# Side-chain preferences of a nanobody designed against a RusA endodeoxyribonuclease

The target is a RusA family crossover junction endodeoxyribonuclease from *Corynebacterium*.

Target sequence: MNTITFRVHGIPATQGSKKHVGRGVMVEMNKKLPAWRKAIINTARAVAPKTPLDCPVSVETTIWVPRPKKPRFNVPATPGDLDKYLRAIGDGIEQAGIVKNDARITHWTATKHYATNTTPPGAHITITWKETQ

Starting nanobody, numbered sequentially along its chain: EVQLLESGGGEVQPGGSLRLSCAASGFSVSTNLMSWYRQAPGKQREWVSEISPNGVTAYAESVKGRFTISRDNAKNTLYLQMSSLRAEDTAVYYCAKVTLPSPGPPDNHWGQGTLVTVKP

Predicted starting complex, target first:
Amino acid sequence: MNTITFRVHGIPATQGSKKHVGRGVMVEMNKKLPAWRKAIINTARAVAPKTPLDCPVSVETTIWVPRPKKPRFNVPATPGDLDKYLRAIGDGIEQAGIVKNDARITHWTATKHYATNTTPPGAHITITWKETQ
Amino acid sequence: EVQLLESGGGEVQPGGSLRLSCAASGFSVSTNLMSWYRQAPGKQREWVSEISPNGVTAYAESVKGRFTISRDNAKNTLYLQMSSLRAEDTAVYYCAKVTLPSPGPPDNHWGQGTLVTVKP
């Protein structure tokens, strides 16, 4: 059993919210995604193995979104679909070289939470895999 | 038993520098997520800086470029080098060992704090 655990700081952003703008062109509508992807990649590169993992992996993550002054719920049951946050993380850990391909992720455990004074906005990420052999 | 003992606080003029220390026992700073927090009078405790086991550092926007987190693994000690201090940096500064339970919020073990006062 092997693990990599790290915390990404920054404002989480969804990925895959694209809009058709004509002539078959699709654009990513979330303007905050580039900064978030960069934060994921920079942090993940520092913990990446020498060779990207080319085996099944499990990923656990908690997404810490900024808290509004008067939240409707105790948890962020708000715009920003959890699966679209996972897209950004999956692509980020692939691009950083933790995994060879995000298709190696066979299990996700994920939660959205509001950030607190002691837990700033970002993502907590744990990647787990068994020895290959 | 986990213990965290902060030191190095004191009075300083604006623009001055201080180095805070956090001596750790009962665990290794090199293998744990370590953070600095602060609590100004009348305010809630807030995150300042963090160093991961692999040496990746992060900073709150309000201190970025002025504070540097570091550690000495042989002395099992965490540091916060503070420069270009401002009145708004006046606070009790806390060292924390951060545990990221899964699932759930982080579980911090806190030190007692050290007071930093930046006199106008």
């Amino acid at each position: 059993m092997n693990t990599i655990t790290f915390r990404v700081h920054g404002i989480p952003a969804t990925q895959g919210s694209k809009k058709h703008v004509g002539r078959g062109v699709m654009v990513e509508m979330n303007k905050k995604l580039p900064a978030w992807r960069k934060a994921i990649i920079n942090t993940a590169r520092a913990v990446a193995p020498k060779t990207p993992l080319d085996c099944p992996v499990s990923v656990e993550t908690t997404i810490w979104v900024p808290r509004p002054k008067k939240p409707r719920f105790n948890v962020p049951a708000t715009p920003g679909d959890l699966d679209k946050y996972l897209r950004a993380i999956g692509d980020g850990i692939e691009q950083a070289g933790i995994v060879k391909n995000d298709a190696r992720i066979t299990h996700w455990t994920a939660t959205k939470h509001y950030a607190t004074n002691t837990t700033p906005p970002g993502a907590h990420i744990t990647i787990t895999w068994k020895e290959t052999q | 038993e986990v213990q965290l003992l902060e030191s190095g606080g004191g009075e300083v003029q604006p623009g001055g520098s201080l180095r805070l220390s956090c001596a750790a026992s009962g665990f290794s700073v090199s293998t744990n997520l370590m953070s600095w927090y602060r609590q100004a009078p009348g305010k809630q405790r807030e995150w300042v800086s963090e160093i991961s086991p692999n040496g990746v550092t992060a900073y709150a926007e309000s201190v970025k470029g002025r504070f540097t987190i570091s550690r000495d693994n042989a002395k099992n000690t965490l540091y916060l080098q503070m420069s270009s201090l401002r009145a708004e940096d006046t606070a009790v500064y806390y060292c924390a060992k951060v545990t990221l339970p899964s699932p759930g919020p982080p579980d911090n073990h806190w030190g007692q704090g050290t007071l930093v006062t930046v006199k106008p």

Every structure described here, and every gain, loss or neutral effect, is computed rather than measured.

## 1. N54I

The model says N54I leaves the interface about as strong as in the starting design, which serves as the first reference. In CDR2, the binder's N54 hydrogen-bonds to the backbone of A46 in a target helix. Isoleucine cannot make that bond and instead rests against target A46 and V47. The nonpolar contact may roughly repay the lost polar one, and the reference is unchanged.

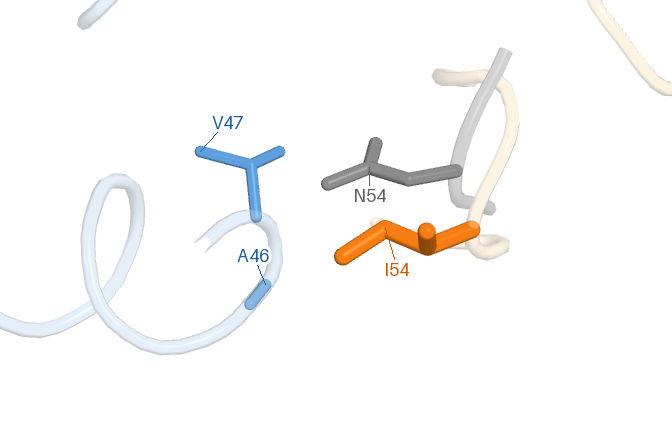
N54I beside target A46 and V47, with the old side chain in gray, the new one in orange and target residues in blue. Each close-up shows one of several predicted models, with close polar atoms joined by dashes; the text follows the consensus of the predictions, so the two can differ.

## 2. P103I

When P103I is put into the binder, predicted affinity rises sharply. The CDR3 proline has no stable contact with the target, whereas isoleucine lies against the target's strand residues E60, T61 and T109. Its binder neighbours also engage: S102 packs against target E60, the G104 backbone hydrogen-bonds to target T62, and P105 meets target W64. The branched hydrocarbon probably covers the nonpolar parts of these strand side chains and helps seat the loop. This variant becomes the reference.

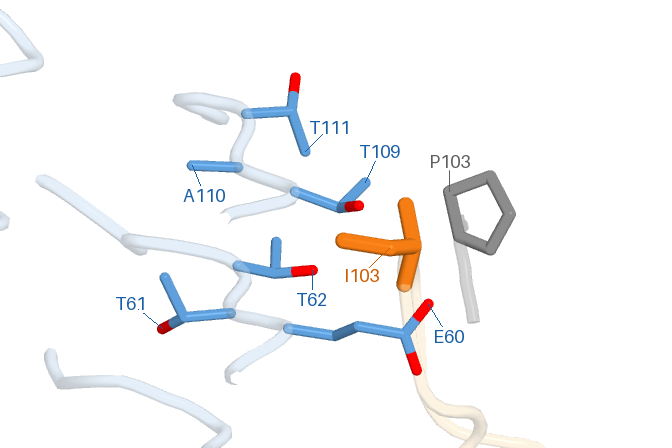
P103I among target E60, T61, T62, T109, A110 and T111.

## 3. P106S

If P106S is introduced, the prediction is a severe impairment of binding. The CDR3 proline sits against target T119 and H124, while serine only grazes these residues and target R7. Serine offers less nonpolar surface and frees a backbone that proline restrains, and either could account for the loss. P106 stays.

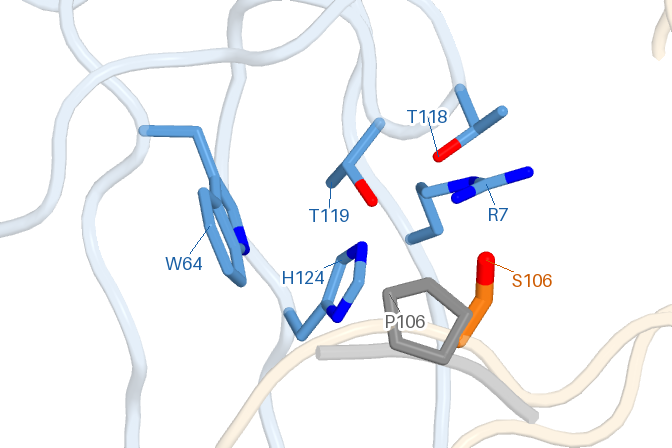
P106S with target R7, W64, T118, T119 and H124.

## 4. L33V

L33V gives what is predicted to be a far poorer binder than the reference. At this CDR1 position, leucine and valine both just brush target R7. Elsewhere, binder Q44 stops packing against target N117, and binder N54 loses its hydrogen bond to target A46. These contacts do not clearly explain so large a drop. The edit is discarded.

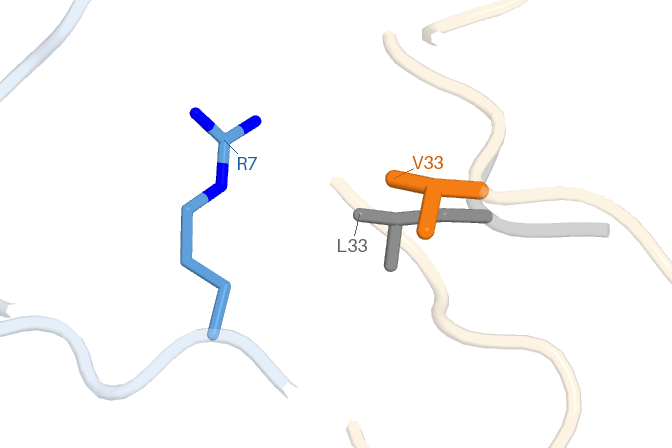
L33V next to target R7.

## 5. S52Q+S102P

If the binder takes on S52Q+S102P, its engagement with the target is expected to improve. In CDR2, S52 makes no lasting contact, but the longer glutamine lies along target R7 and hydrogen-bonds to its backbone. In CDR3, proline gives up the serine's hydrogen bond to target E60 while still packing there. Binder Y37 and N54 also lose their bonds to the backbones of target T118 and A46, respectively.

The new contact with R7 is a plausible benefit, as is a stiffer CDR3, but the edits arrive together and neither can be credited alone. Both pass into the new reference.

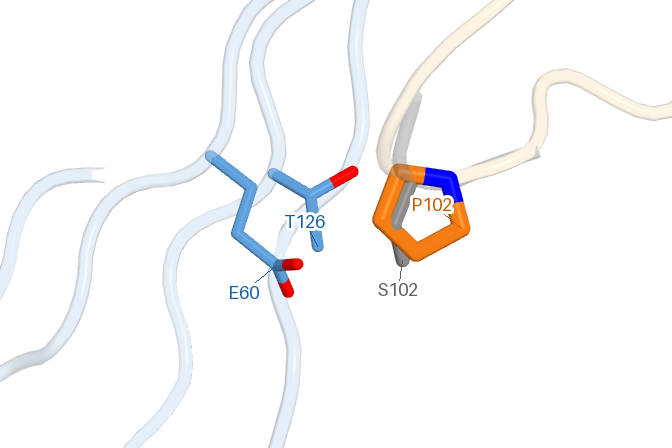
S102P with target E60 and T126.

## 6. I103W

The computed interface with I103W is far worse than that of the reference. Isoleucine touches target E60, T61, T109 and A110, and tryptophan keeps only T109. Together with the earlier proline, this suggests that the site rewards a compact aliphatic shape that a broad, rigid ring cannot match. I103 is retained.

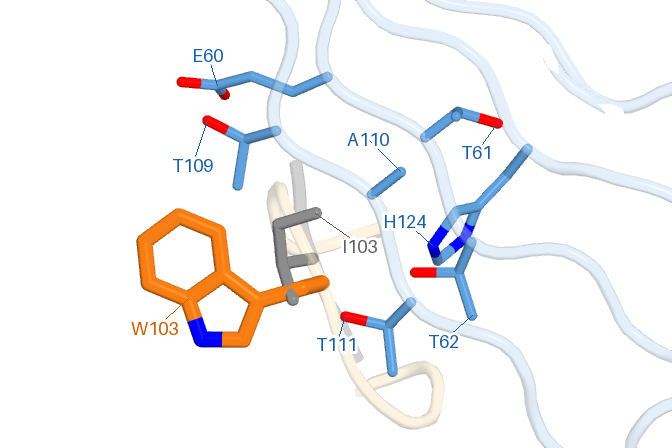
I103W among target E60, T61, T62, T109, A110, T111 and H124.

## 7. N54Q+A58V

According to the model, N54Q+A58V leaves binding strength essentially intact. Glutamine keeps the asparagine's contact with target A46 but not V47, and valine rests on target H9 as alanine does. The backbones of binder P101 and G104 gain hydrogen bonds to target H124, while some packing on target R7 and H124 disappears. Gains and losses appear to cancel, and neither edit is kept.

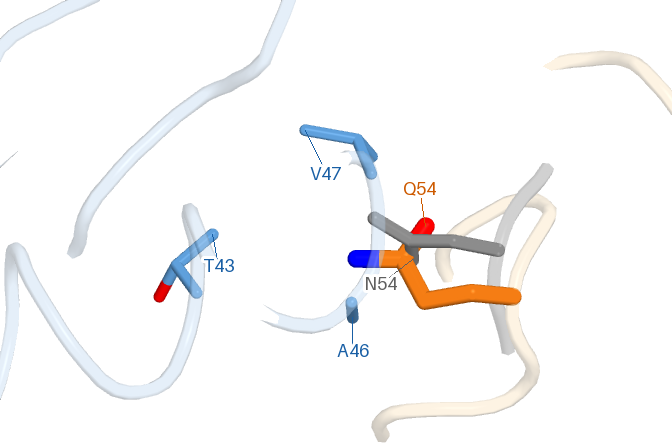
N54Q beside target T43, A46 and V47.

## 8. V56I

When V56I is placed in the binder, predicted affinity holds. The CDR2 valine scarcely reaches target A46, whereas the longer isoleucine settles against both T43 and A46 on the target helix. Extra contact with this helix seems to bring little benefit, and the reference keeps V56.

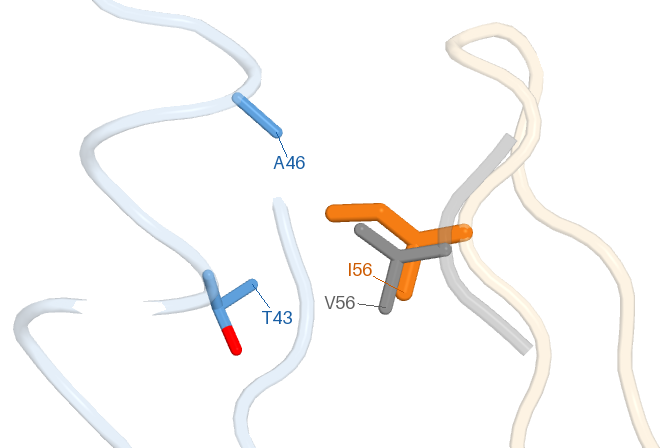
V56I beside target T43 and A46.

## 9. L33I

If L33I is introduced, the computed verdict is no appreciable change in binding. Leucine packs against target R7 in the current reference. Isoleucine has no persistent target contact, although binder Y37 regains its bond to the backbone of target T118. Since isoleucine is tolerated where valine, in an earlier reference, is not, side-chain size may matter more here than touching R7. L33 remains.

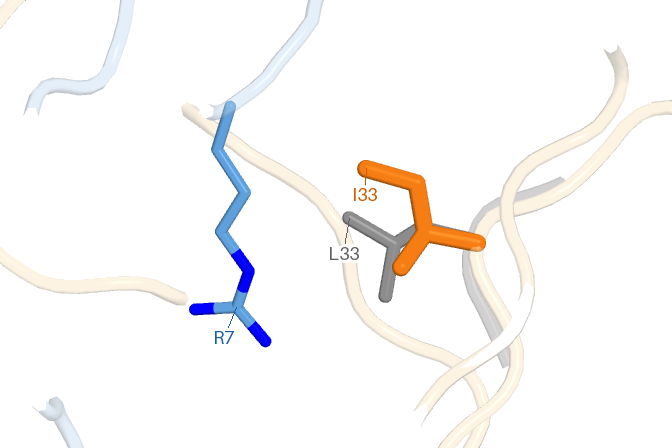
L33I next to target R7.

## 10. G104K

With G104K, the binder is predicted to be far poorer than the reference. The CDR3 glycine hydrogen-bonds through its backbone to target T62. Lysine loses this bond and only skims target T62 and W64. Glycine probably permits a close approach or backbone conformation that a long side chain prevents. The edit is dropped.

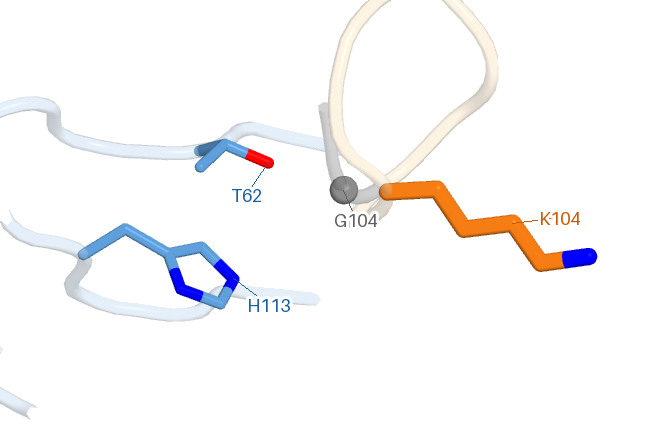
G104K with target T62 and H113.

## 11. Q52L+P105L

If the binder takes on Q52L+P105L, its modelled engagement is greatly impaired. Leucine at 52 lacks the glutamine's bond to the backbone of target R7 and makes only glancing contact with target R7 and T43. Leucine at 105 lies on target W64, as proline does. The visible loss is at position 52, but this pair alone cannot apportion the effect. The reference stands.

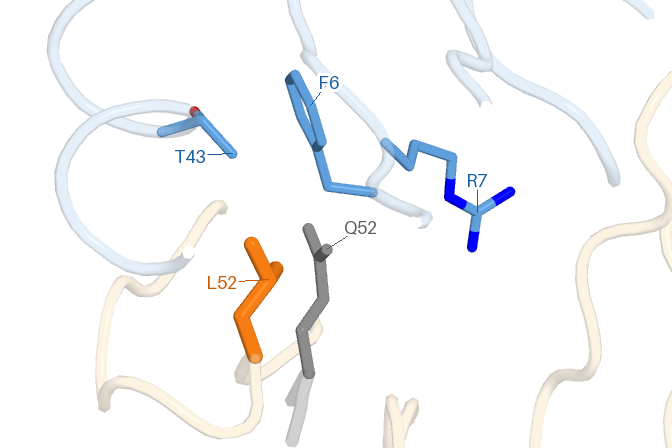
Q52L in the double variant, with target F6, R7 and T43.

## 12. Q52L

The predicted interface with Q52L alone is also far worse than that of the reference. The hydrogen bond and close packing at target R7 again vanish, and a restored bond from binder Y37 to target T118 does not compensate. This edit is therefore sufficient for a large loss, plausibly because a hydrocarbon cannot pair with the polar backbone of a strand. The separate effect of P105L remains unknown, and Q52 stays.

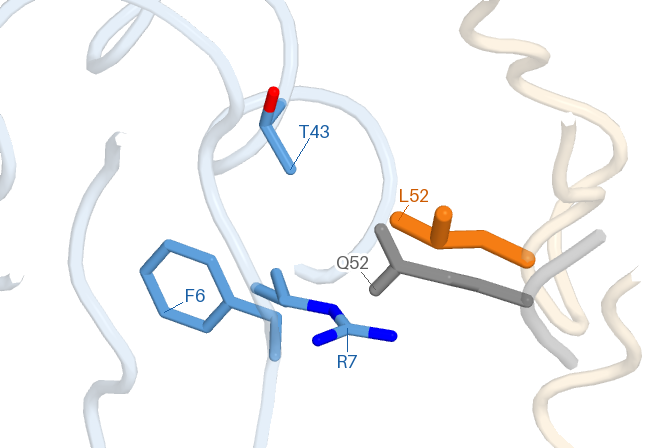
Q52L as a single edit, with target F6, R7 and T43.

## 13. Q52F+D107Y

The model says Q52F+D107Y weakens the interface greatly. Phenylalanine leans on target H9 and T43 in place of the glutamine's bond and packing at target R7. Binder position 107, in CDR3, makes no sustained contact as either aspartate or tyrosine. The result fits a need for hydrogen bonding at 52, although an indirect effect of D107Y cannot be excluded. Neither edit is carried forward.

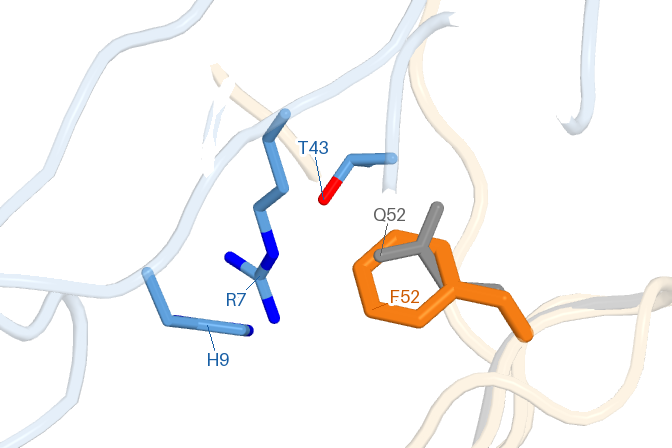
Q52F with target R7, H9 and T43, the old binder superimposed on the new pose.

## 14. G104L

When G104L enters the binder, predicted affinity falls steeply. Leucine reaches target W64 and H113, but the glycine's backbone bond to target T62 is lost, and binder P102 and I103 no longer pack against target E60. As with lysine, a bulky side chain appears to unseat this stretch of CDR3. G104 is kept.

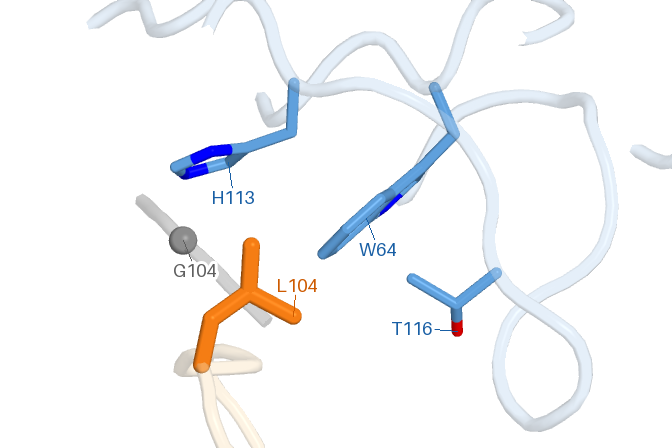
G104L with target W64, H113 and T116, the old binder superimposed on the new pose.

## 15. N54A

If N54A is introduced, the predicted verdict is improved binding. In the reference, N54 touches target A46 and V47 but no longer makes its original hydrogen bond. Alanine touches only A46, so the contacts alone do not explain the gain. A small side chain may avoid the cost of burying an unpaired amide without adding bulk, which would fit the lack of benefit from the larger isoleucine and glutamine. The edit is kept.

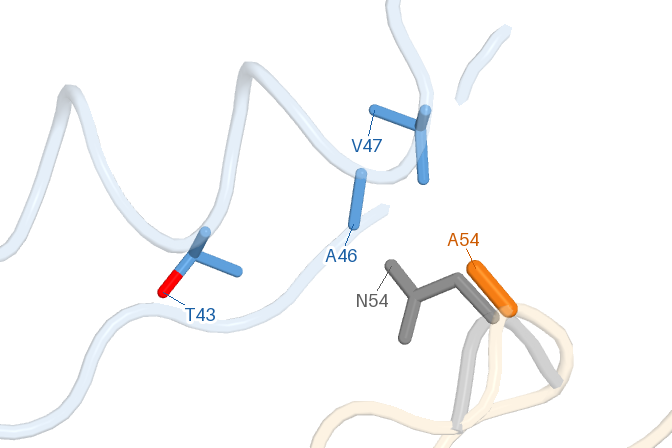
N54A beside target T43, A46 and V47.

## What the predictions favor

The best design overall carries S52Q+N54A+S102P+P103I and is predicted to bind far better than the starting design.

Final sequence: EVQLLESGGGEVQPGGSLRLSCAASGFSVSTNLMSWYRQAPGKQREWVSEIQPAGVTAYAESVKGRFTISRDNAKNTLYLQMSSLRAEDTAVYYCAKVTLPPIGPPDNHWGQGTLVTVKP

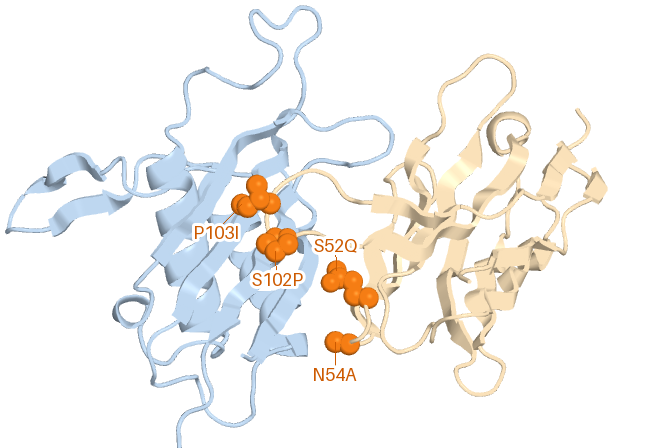
The final complex, with the target in pale blue, the binder in pale orange and the side chains that differ from the start as orange spheres.

The predictions favor a CDR3 that lies closely against the target's strands. Binder position 103 is best served by isoleucine, which covers target E60, T61, T109 and A110, and position 104 by glycine, whose backbone bonds to target T62. Proline is favored at 106, against target W64, T119 and H124. Binder L100, P102 and P105 add packing, though their individual contributions are not isolated.

In CDR2, the predictions favor glutamine at 52, long and polar enough to bond to the backbone of target R7, and a small alanine at 54 facing the target helix. CDR1 position 33 accepts leucine or isoleucine. Several unedited residues complete the modelled interface: binder E50 forms a salt bridge with target R7 and a hydrogen bond to target H9, while framework Y37, R45 and W47 meet the target loop from N117 to P120.

Added bulk at binder positions 54, 56 and 58 brings no predicted benefit in these variants. The changes to avoid are hydrophobic replacements for Q52, valine at 33, tryptophan at 103, large side chains at 104 and serine at 106.